# Mutating an antibody against a DUF393 domain-containing protein

The surface this antibody Fv covers on its target, a DUF393 domain-containing protein, combines a strand, neighboring helices and loops, with charged and nonpolar side chains close together. Every structure and outcome here comes from computation, and nothing has been measured.

Target: MNKVYVDQNCSICSSYGEWISKQNNQLVIESHEMLSKQEYELDTLVFKTSSKNYYYSDAVIMSIASLGKFYKLIYILKIFPKKLRDYVYKVLSKNRYLFN

Starting Fv: VH: EVQLQESGPSLVKPSQTLSLTCSVTGDSISSGFWSWIRKFPGNKLEYMGYIYLNGLANYHPSLKSRISITRDTSKNQHYLQLSSVTTEDTATYYCANLRLDYWGEGTLVTVSA VL: DIVLTQSPATLSVTPGDSVSLSCRASQSTDNPVHWYQQKSHESPRLLIKYDTKLESGIPSRFSGSGSGTDFTLSINSVETEDFGMYFCQQYYDGSITFGGGTKLEIK

Here is the predicted structure of the unmutated complex.
Amino acid sequence: MNKVYVDQNCSICSSYGEWISKQNNQLVIESHEMLSKQEYELDTLVFKTSSKNYYYSDAVIMSIASLGKFYKLIYILKIFPKKLRDYVYKVLSKNRYLFN
Amino acid sequence: EVQLQESGPSLVKPSQTLSLTCSVTGDSISSGFWSWIRKFPGNKLEYMGYIYLNGLANYHPSLKSRISITRDTSKNQHYLQLSSVTTEDTATYYCANLRLDYWGEGTLVTVSA
Amino acid sequence: DIVLTQSPATLSVTPGDSVSLSCRASQSTDNPVHWYQQKSHESPRLLIKYDTKLESGIPSRFSGSGSGTDFTLSINSVETEDFGMYFCQQYYDGSITFGGGTKLEIK
Repeated sequence: MNKVYVDQNCSICSSYGEWISKQNNQLVIESHEMLSKQEYELDTLVFKTSSKNYYYSDAVIMSIASLGKFYKLIYILKIFPKKLRDYVYKVLSKNRYLFN
Repeated sequence: EVQLQESGPSLVKPSQTLSLTCSVTGDSISSGFWSWIRKFPGNKLEYMGYIYLNGLANYHPSLKSRISITRDTSKNQHYLQLSSVTTEDTATYYCANLRLDYWGEGTLVTVSA
Repeated sequence: DIVLTQSPATLSVTPGDSVSLSCRASQSTDNPVHWYQQKSHESPRLLIKYDTKLESGIPSRFSGSGSGTDFTLSINSVETEDFGMYFCQQYYDGSITFGGGTKLEIK
């Protein structure tokens, strides 16, 4: 059972949760408040599967890729080093409340 | 500001279904997580369940066979149904957000013949 | 499942006393504990979140501490408005659990 944990106080984050759940109704969308203290303090999208948990840019890539078909093209983003992808993710995430 | 108000019958007979409505103002229920809690005589709180963003719900294991939480986003309401009630289901029922920082006023439901 | 055990069940005090309310979890998690107050005929009110963080508008005489399985709500110099029920609460593994509560009453 795959779970995406979102910040419900963030309009963009809630919109992502709504959008991805419409693409796959088997995907569970939970509040980030259900995370452990350590995970909550990372302040990131979290995607959990039965085998592995994903954080930062990997959470976005892997949750979208889990939809299958053309969505697997998102793997192209893995051409970029993880440190770079996560840096870009963190910069964007710091400003996520601007659109509230 | 987010405000919640419970409504429904105050008296239910044993074996019937308890049905309550939570009306939410100040926020859309499709963008948040919404929950039901009850307080028994004797001041014990029980978290009954909550509804996910995608409209599915998560229930307390002891209630799973008789509880249903649903929503109507066009009315900005969410609903509690508890089937096959007994006198042990007599409690004050609250709706709240998942963070439990916004609570409704609560509604007492008595189950008696 | 987590069980939260609060003790004592009832605590009788005189205004001005300092008190500590205990909440013990049945197993250690990395998840925080939150504290709520409920006065007669009112809805619960959040006091402390994430073990130690005082909610906005809550008097500084309230404080939270603890980790692992043992958590404490402290009230320094109890005031008459503080009498009522106190509950601890924890999120864990998709579940939300309340403690059994501690009643703070006037001696």

Numbering is sequential along each chain. Antibody residues carry VH or VL; all others belong to the target. Initially, VH lies over the Ile29–Ser31 strand, VL reaches Lys37 and Tyr40, and both meet Met34. Each candidate is compared with the template, the best design so far.

## 1. VH L98E

Q: Does VH L98E weaken or strengthen predicted binding?

A: It weakens it greatly. VH Leu98 in CDR-H3 rests against Met34, whereas the glutamate candidate has no reliable placement. Burying a charge there is probably costly.

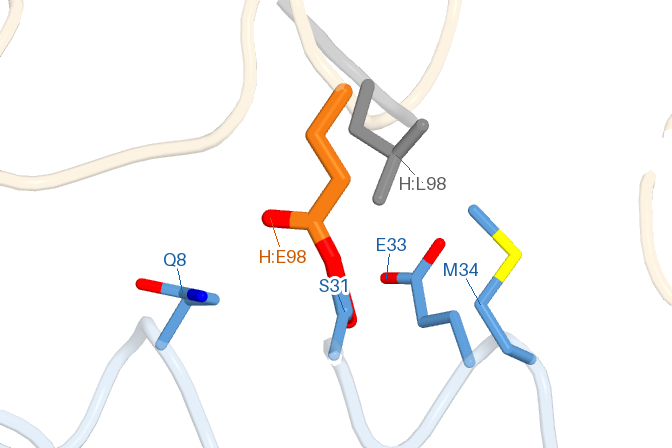
VH L98E near Ser31 and Met34, with the old side chain gray, the new one orange and target residues blue. Here and below, any dashes link polar atoms that lie close in one sampled model; the text follows the consensus of the predictions, so the two can differ.

## 2. VH F33M

Q: Could you tell me whether VH F33M improves modelled affinity?

A: No, it drops. VH Phe33 in CDR-H1 lies against Gln8, Ile29, Glu30 and Ser31. Methionine leaves the docking uncertain, perhaps because a flexible chain cannot replace a flat ring.

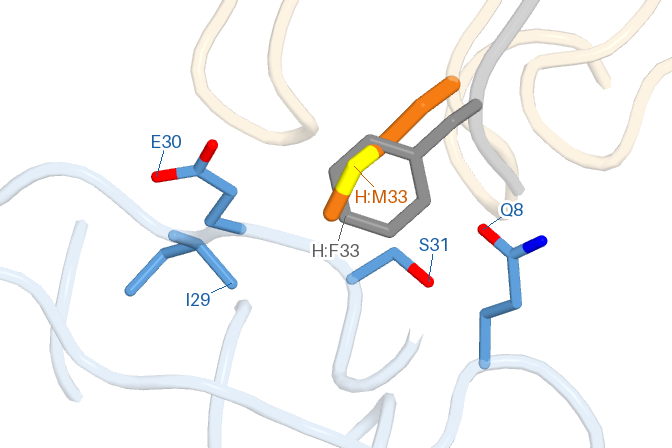
VH F33M beside Gln8 and Ile29–Ser31.

## 3. VH F33Y

Q: Should VH F33Y go into affinity maturation?

A: No; it seems to undermine predicted binding. The ring remains, yet no dependable complex emerges. The Gln8 and Ile29–Ser31 patch may not accommodate an added hydroxyl.

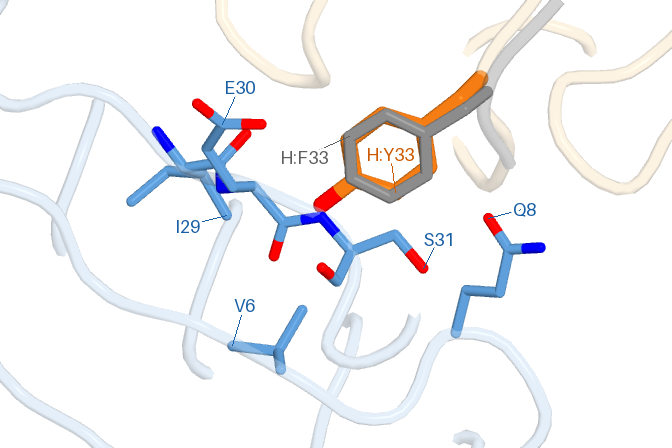
VH F33Y beside Val6, Gln8 and Ile29–Ser31.

## 4. VH F33E

Q: Suppose VH F33E were present. Would we expect a poorer binder?

A: Yes, a poorer one, with no trustworthy orientation. Glutamate gives up the ring's packing and may be repelled by Glu30.

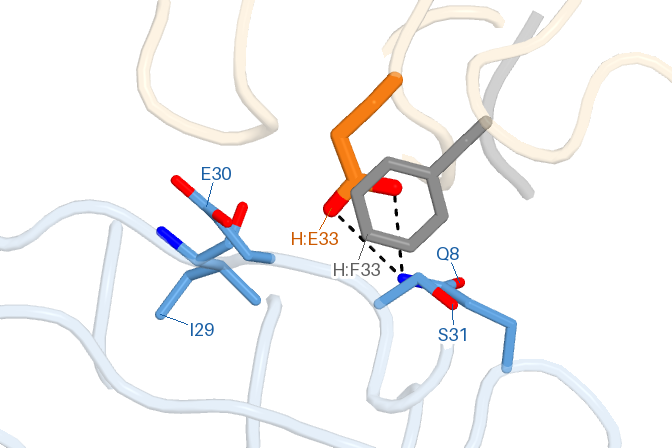
VH F33E beside Gln8 and Ile29–Ser31.

## 5. VH N54Y

Q: Is predicted binding diminished in the VH N54Y candidate?

A: Yes, sharply. VH Asn54 in CDR-H2 touches Ser21 and hydrogen-bonds to the Leu27 backbone. Tyrosine yields no convincing complex, possibly because it is too bulky to fill that role.

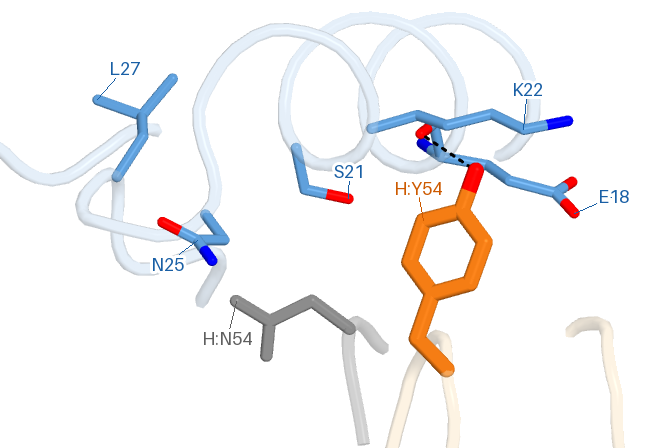
VH N54Y near Ser21, Lys22 and Leu27.

## 6. VH F33D

Q: Does VH F33D weaken or strengthen computed binding?

A: It weakens it severely, and the docking is again uncertain. Short, charged aspartate presumably covers little of the strand that phenylalanine lies on.

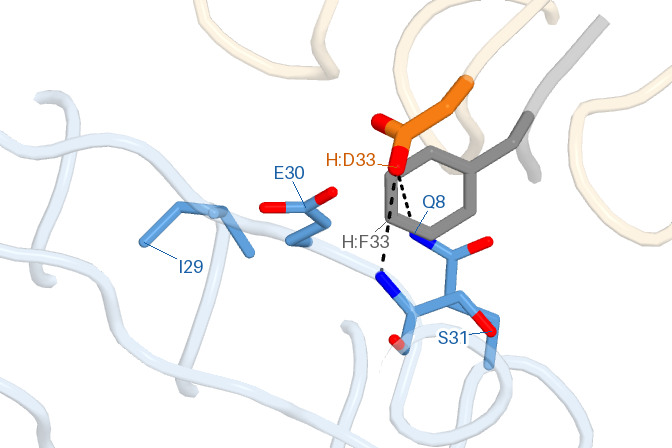
VH F33D beside Gln8 and Ile29–Ser31.

## 7. VH R99Y

Q: Could you say whether VH R99Y improves predicted affinity?

A: No, it falls. VH Arg99 in CDR-H3 forms a salt bridge with Glu33, while the tyrosine candidate cannot be placed reliably. An aromatic ring may fit this polar spot poorly.

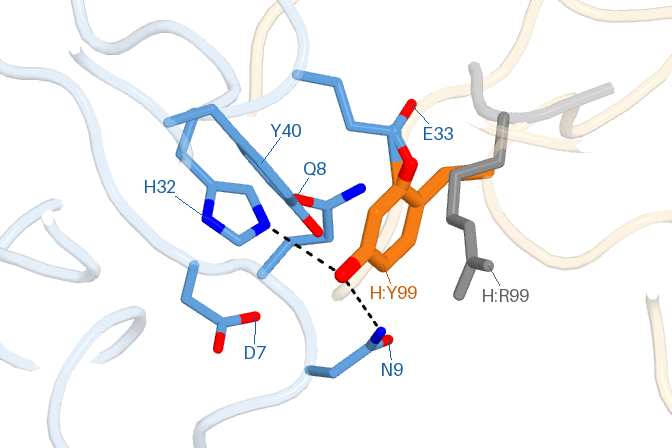
VH R99Y near Gln8, Asn9 and Glu33.

## 8. VH L56F

Q: Should VH L56F go into affinity maturation?

A: It is optional; predicted binding seems about the same. VH Leu56 in CDR-H2 only grazes Asn25, and phenylalanine finds no lasting contact, suggesting a peripheral position. VH Asn54 loses its bond to Leu27, and the template stays unchanged.

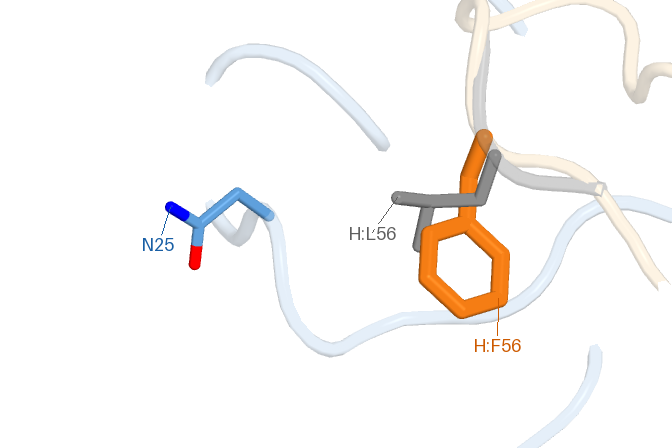
VH L56F near Asn25.

## 9. VH L53Y

Q: With VH L53Y, would we expect a poorer binder?

A: No, a better one, and it becomes the template. VH Leu53 in CDR-H2 packs only against Ile29. Tyrosine also reaches Val6, Ser14, Gly17 and Glu18, and hydrogen-bonds to Ser14. Its ring likely fills space between strand and helix, where Gly17 leaves room.

The VH Ser31 backbone now bonds to Ser14, VH Asn54 bonds to the Glu18 backbone, and VH Phe33 reaches Val6. These gains apparently outweigh VH Tyr50 losing Glu30 and Met34, and VH Tyr52 losing Val28.

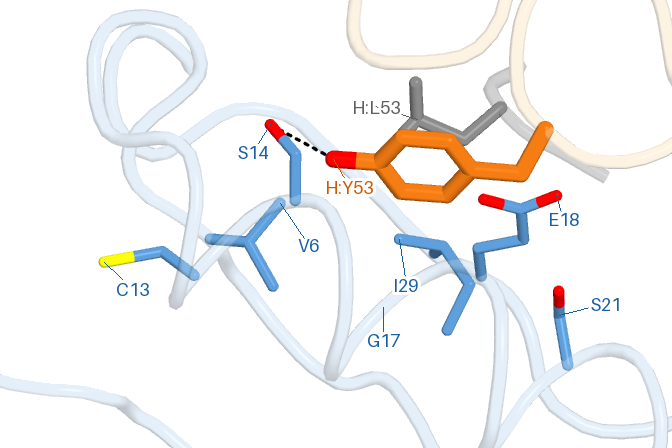
VH L53Y among Val6, Ser14, Gly17, Glu18 and Ile29.

## 10. VL Y50H

Q: Is modelled binding diminished by VL Y50H?

A: No, it is enhanced, so the mutation joins the template. VL Tyr50 in CDR-L2 hydrogen-bonds to Glu33 and Tyr40 and leans on the latter. The smaller histidine keeps only the packing, so the contacts do not explain the gain.

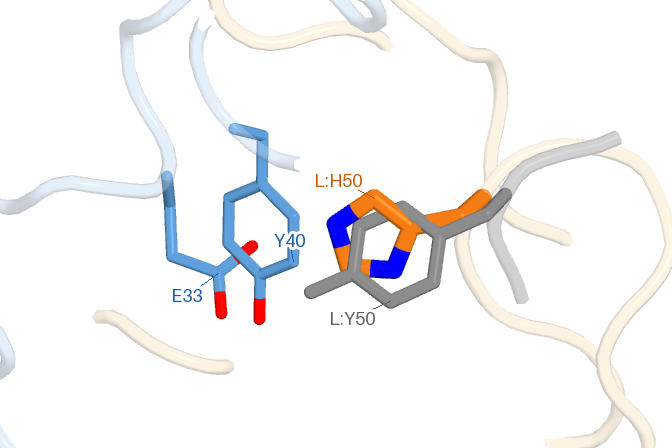
VL Y50H beside Glu33 and Tyr40.

## 11. VH L98G

Q: Does VH L98G weaken or strengthen predicted binding?

A: It weakens it drastically, leaving no credible complex. VH Leu98 now just brushes Gln8, Ser31 and Met34. Given the glutamate result too, its nonpolar bulk may support the loop as well as the interface.

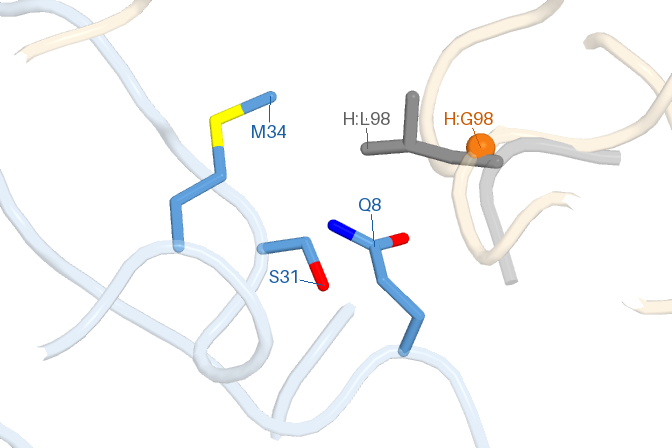
VH L98G near Gln8, Ser31 and Met34.

## 12. VL G94K

Q: Could you tell me whether VL G94K improves computed affinity?

A: No, it drops. VL Gly94 in CDR-L3 skims Glu30 and Met34; lysine presses against Glu30 without forming a salt bridge. Perhaps the loop needs glycine's flexibility.

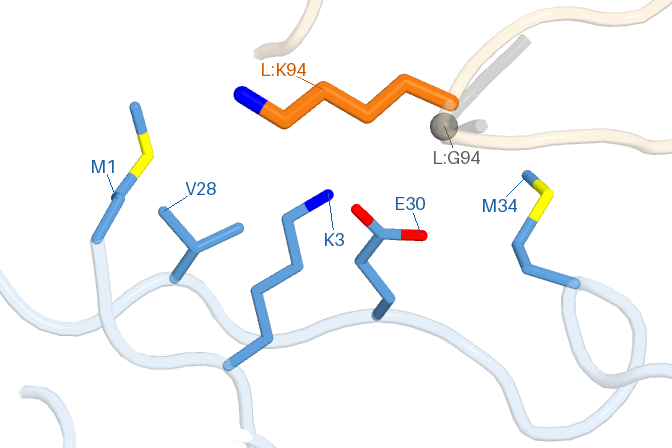
VL G94K near Glu30 and Met34.

## 13. VH Y52F

Q: Should VH Y52F go into affinity maturation?

A: No; predicted binding suffers. VH Tyr52 in CDR-H2 sits against Ile29, which phenylalanine scarcely reaches, and the VH Ser31 bond to Ser14 disappears. The hydroxyl may help position the ring.

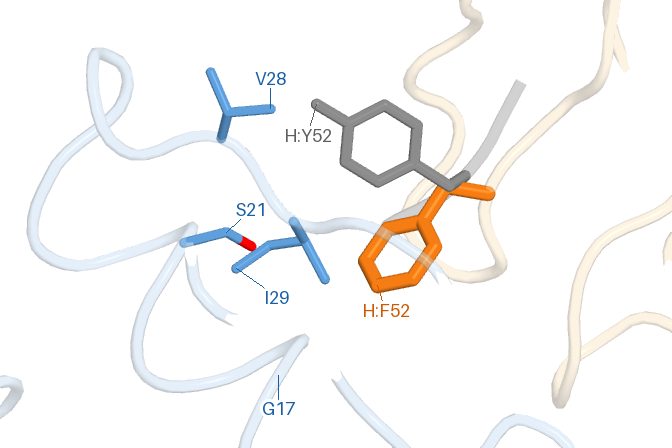
VH Y52F near Val28 and Ile29.

## 14. VL S95T

Q: Suppose VL S95T were present. Would we expect a poorer binder?

A: Yes. Serine and threonine alike hardly touch Met34 from CDR-L3. VH Tyr50 regains its bond to Glu30, but VH Ser31 loses its bond to Ser14, so the extra methyl may shift the fit.

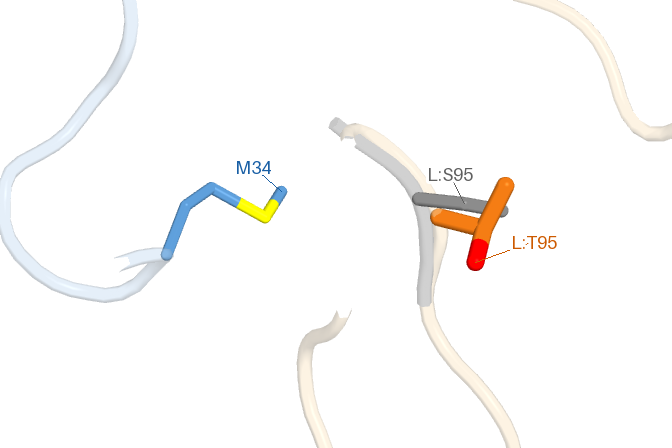
VL S95T near Met34.

## 15. VH R99E

Q: Is predicted binding diminished in the VH R99E candidate?

A: No, it is enhanced, and this becomes the template. Arginine's salt bridge to Glu33 goes, but glutamate hydrogen-bonds to Gln8 and Asn9 and packs against Gln8 and Glu33. VL His50 also gains a bond to Glu33. This network plausibly repays the charge reversal, since a carboxylate suits amide partners.

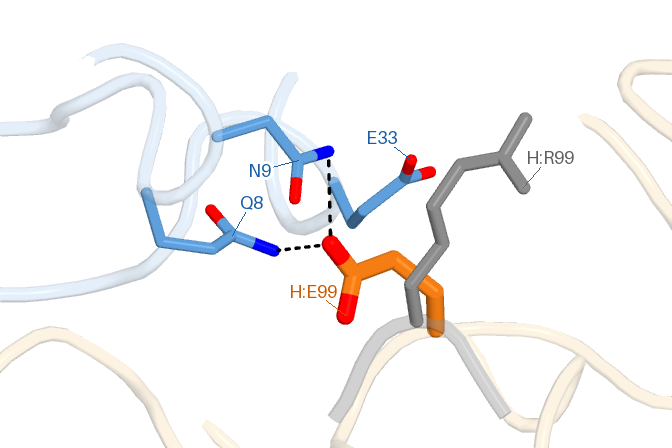
VH R99E among Gln8, Asn9 and Glu33.

## 16. VH Y52D

Q: Does VH Y52D weaken or strengthen modelled binding?

A: It weakens it. Aspartate loses Ile29, and VH Asn54 lets go of the Glu18 backbone and Lys22, although VL Ile96 gains Met34. Together with the phenylalanine result, this suggests that both ring and hydroxyl matter.

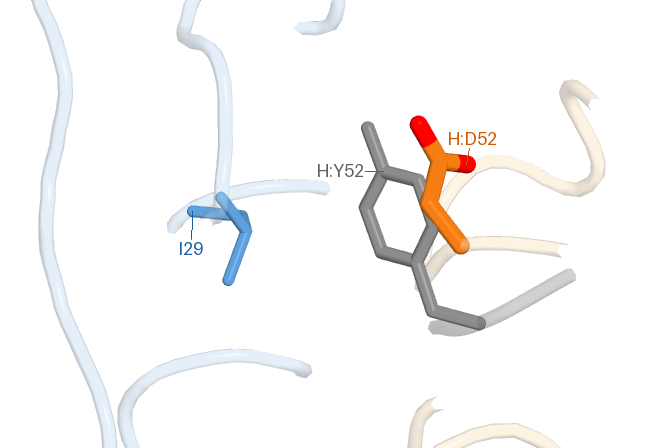
VH Y52D near Ile29.

## 17. VL Y91L

Q: Could you say whether VL Y91L improves predicted affinity?

A: No, it falls. Like tyrosine, leucine contacts Glu33 and Met34 from CDR-L3. VL Asn31 gains a bond to the Ser36 backbone and VL Ile96 reaches Met34, but VH Glu99 comes close to Glu33. Repulsion between those acids may explain the loss.

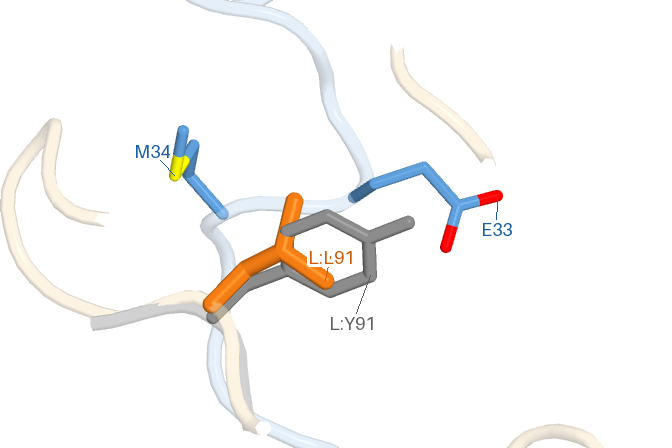
VL Y91L beside Glu33 and Met34.

## What this target wants

The best design carries VH L53Y/R99E and VL Y50H. Its modelled interface is confident, and its predicted binding is far better than the starting antibody's.

Final Fv: VH: EVQLQESGPSLVKPSQTLSLTCSVTGDSISSGFWSWIRKFPGNKLEYMGYIYYNGLANYHPSLKSRISITRDTSKNQHYLQLSSVTTEDTATYYCANLELDYWGEGTLVTVSA VL: DIVLTQSPATLSVTPGDSVSLSCRASQSTDNPVHWYQQKSHESPRLLIKHDTKLESGIPSRFSGSGSGTDFTLSINSVETEDFGMYFCQQYYDGSITFGGGTKLEIK

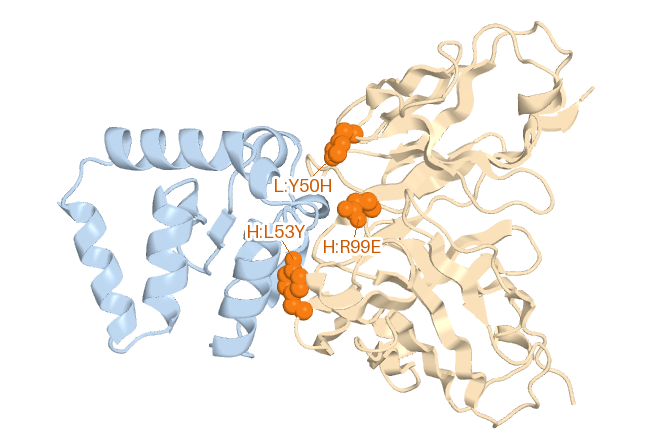
The final complex, with the target pale blue, the antibody pale orange and the mutated side chains as orange spheres.

Along the strand, the predictions favor aromatics: VH Phe33 over Ile29–Ser31, VH Tyr52 against Ile29, and VH Tyr53 reaching across to Ser14 on the helix. Beside them, they favor compact, polar VH Asn54, which ends up bonded to Ser21 and the Glu18 backbone.

Around Glu33 and Met34, they favor nonpolar VH Leu98, aromatic VL Tyr91, VL His50 against Tyr40, and VH Glu99 bonding to Gln8 and Asn9. The final model also has salt bridges, untested by mutation, from VL Lys49 to Glu33, VL Asp51 to Lys37 and VL Asp93 to Lys3.

The predictions argue against acids at VH positions 33, 52 and 98, glycine at VH 98, tyrosine at VH 54 or 99, and larger side chains at VL 94 or 95. Even swapping phenylalanine and tyrosine at VH 33 or 52 lowers predicted binding.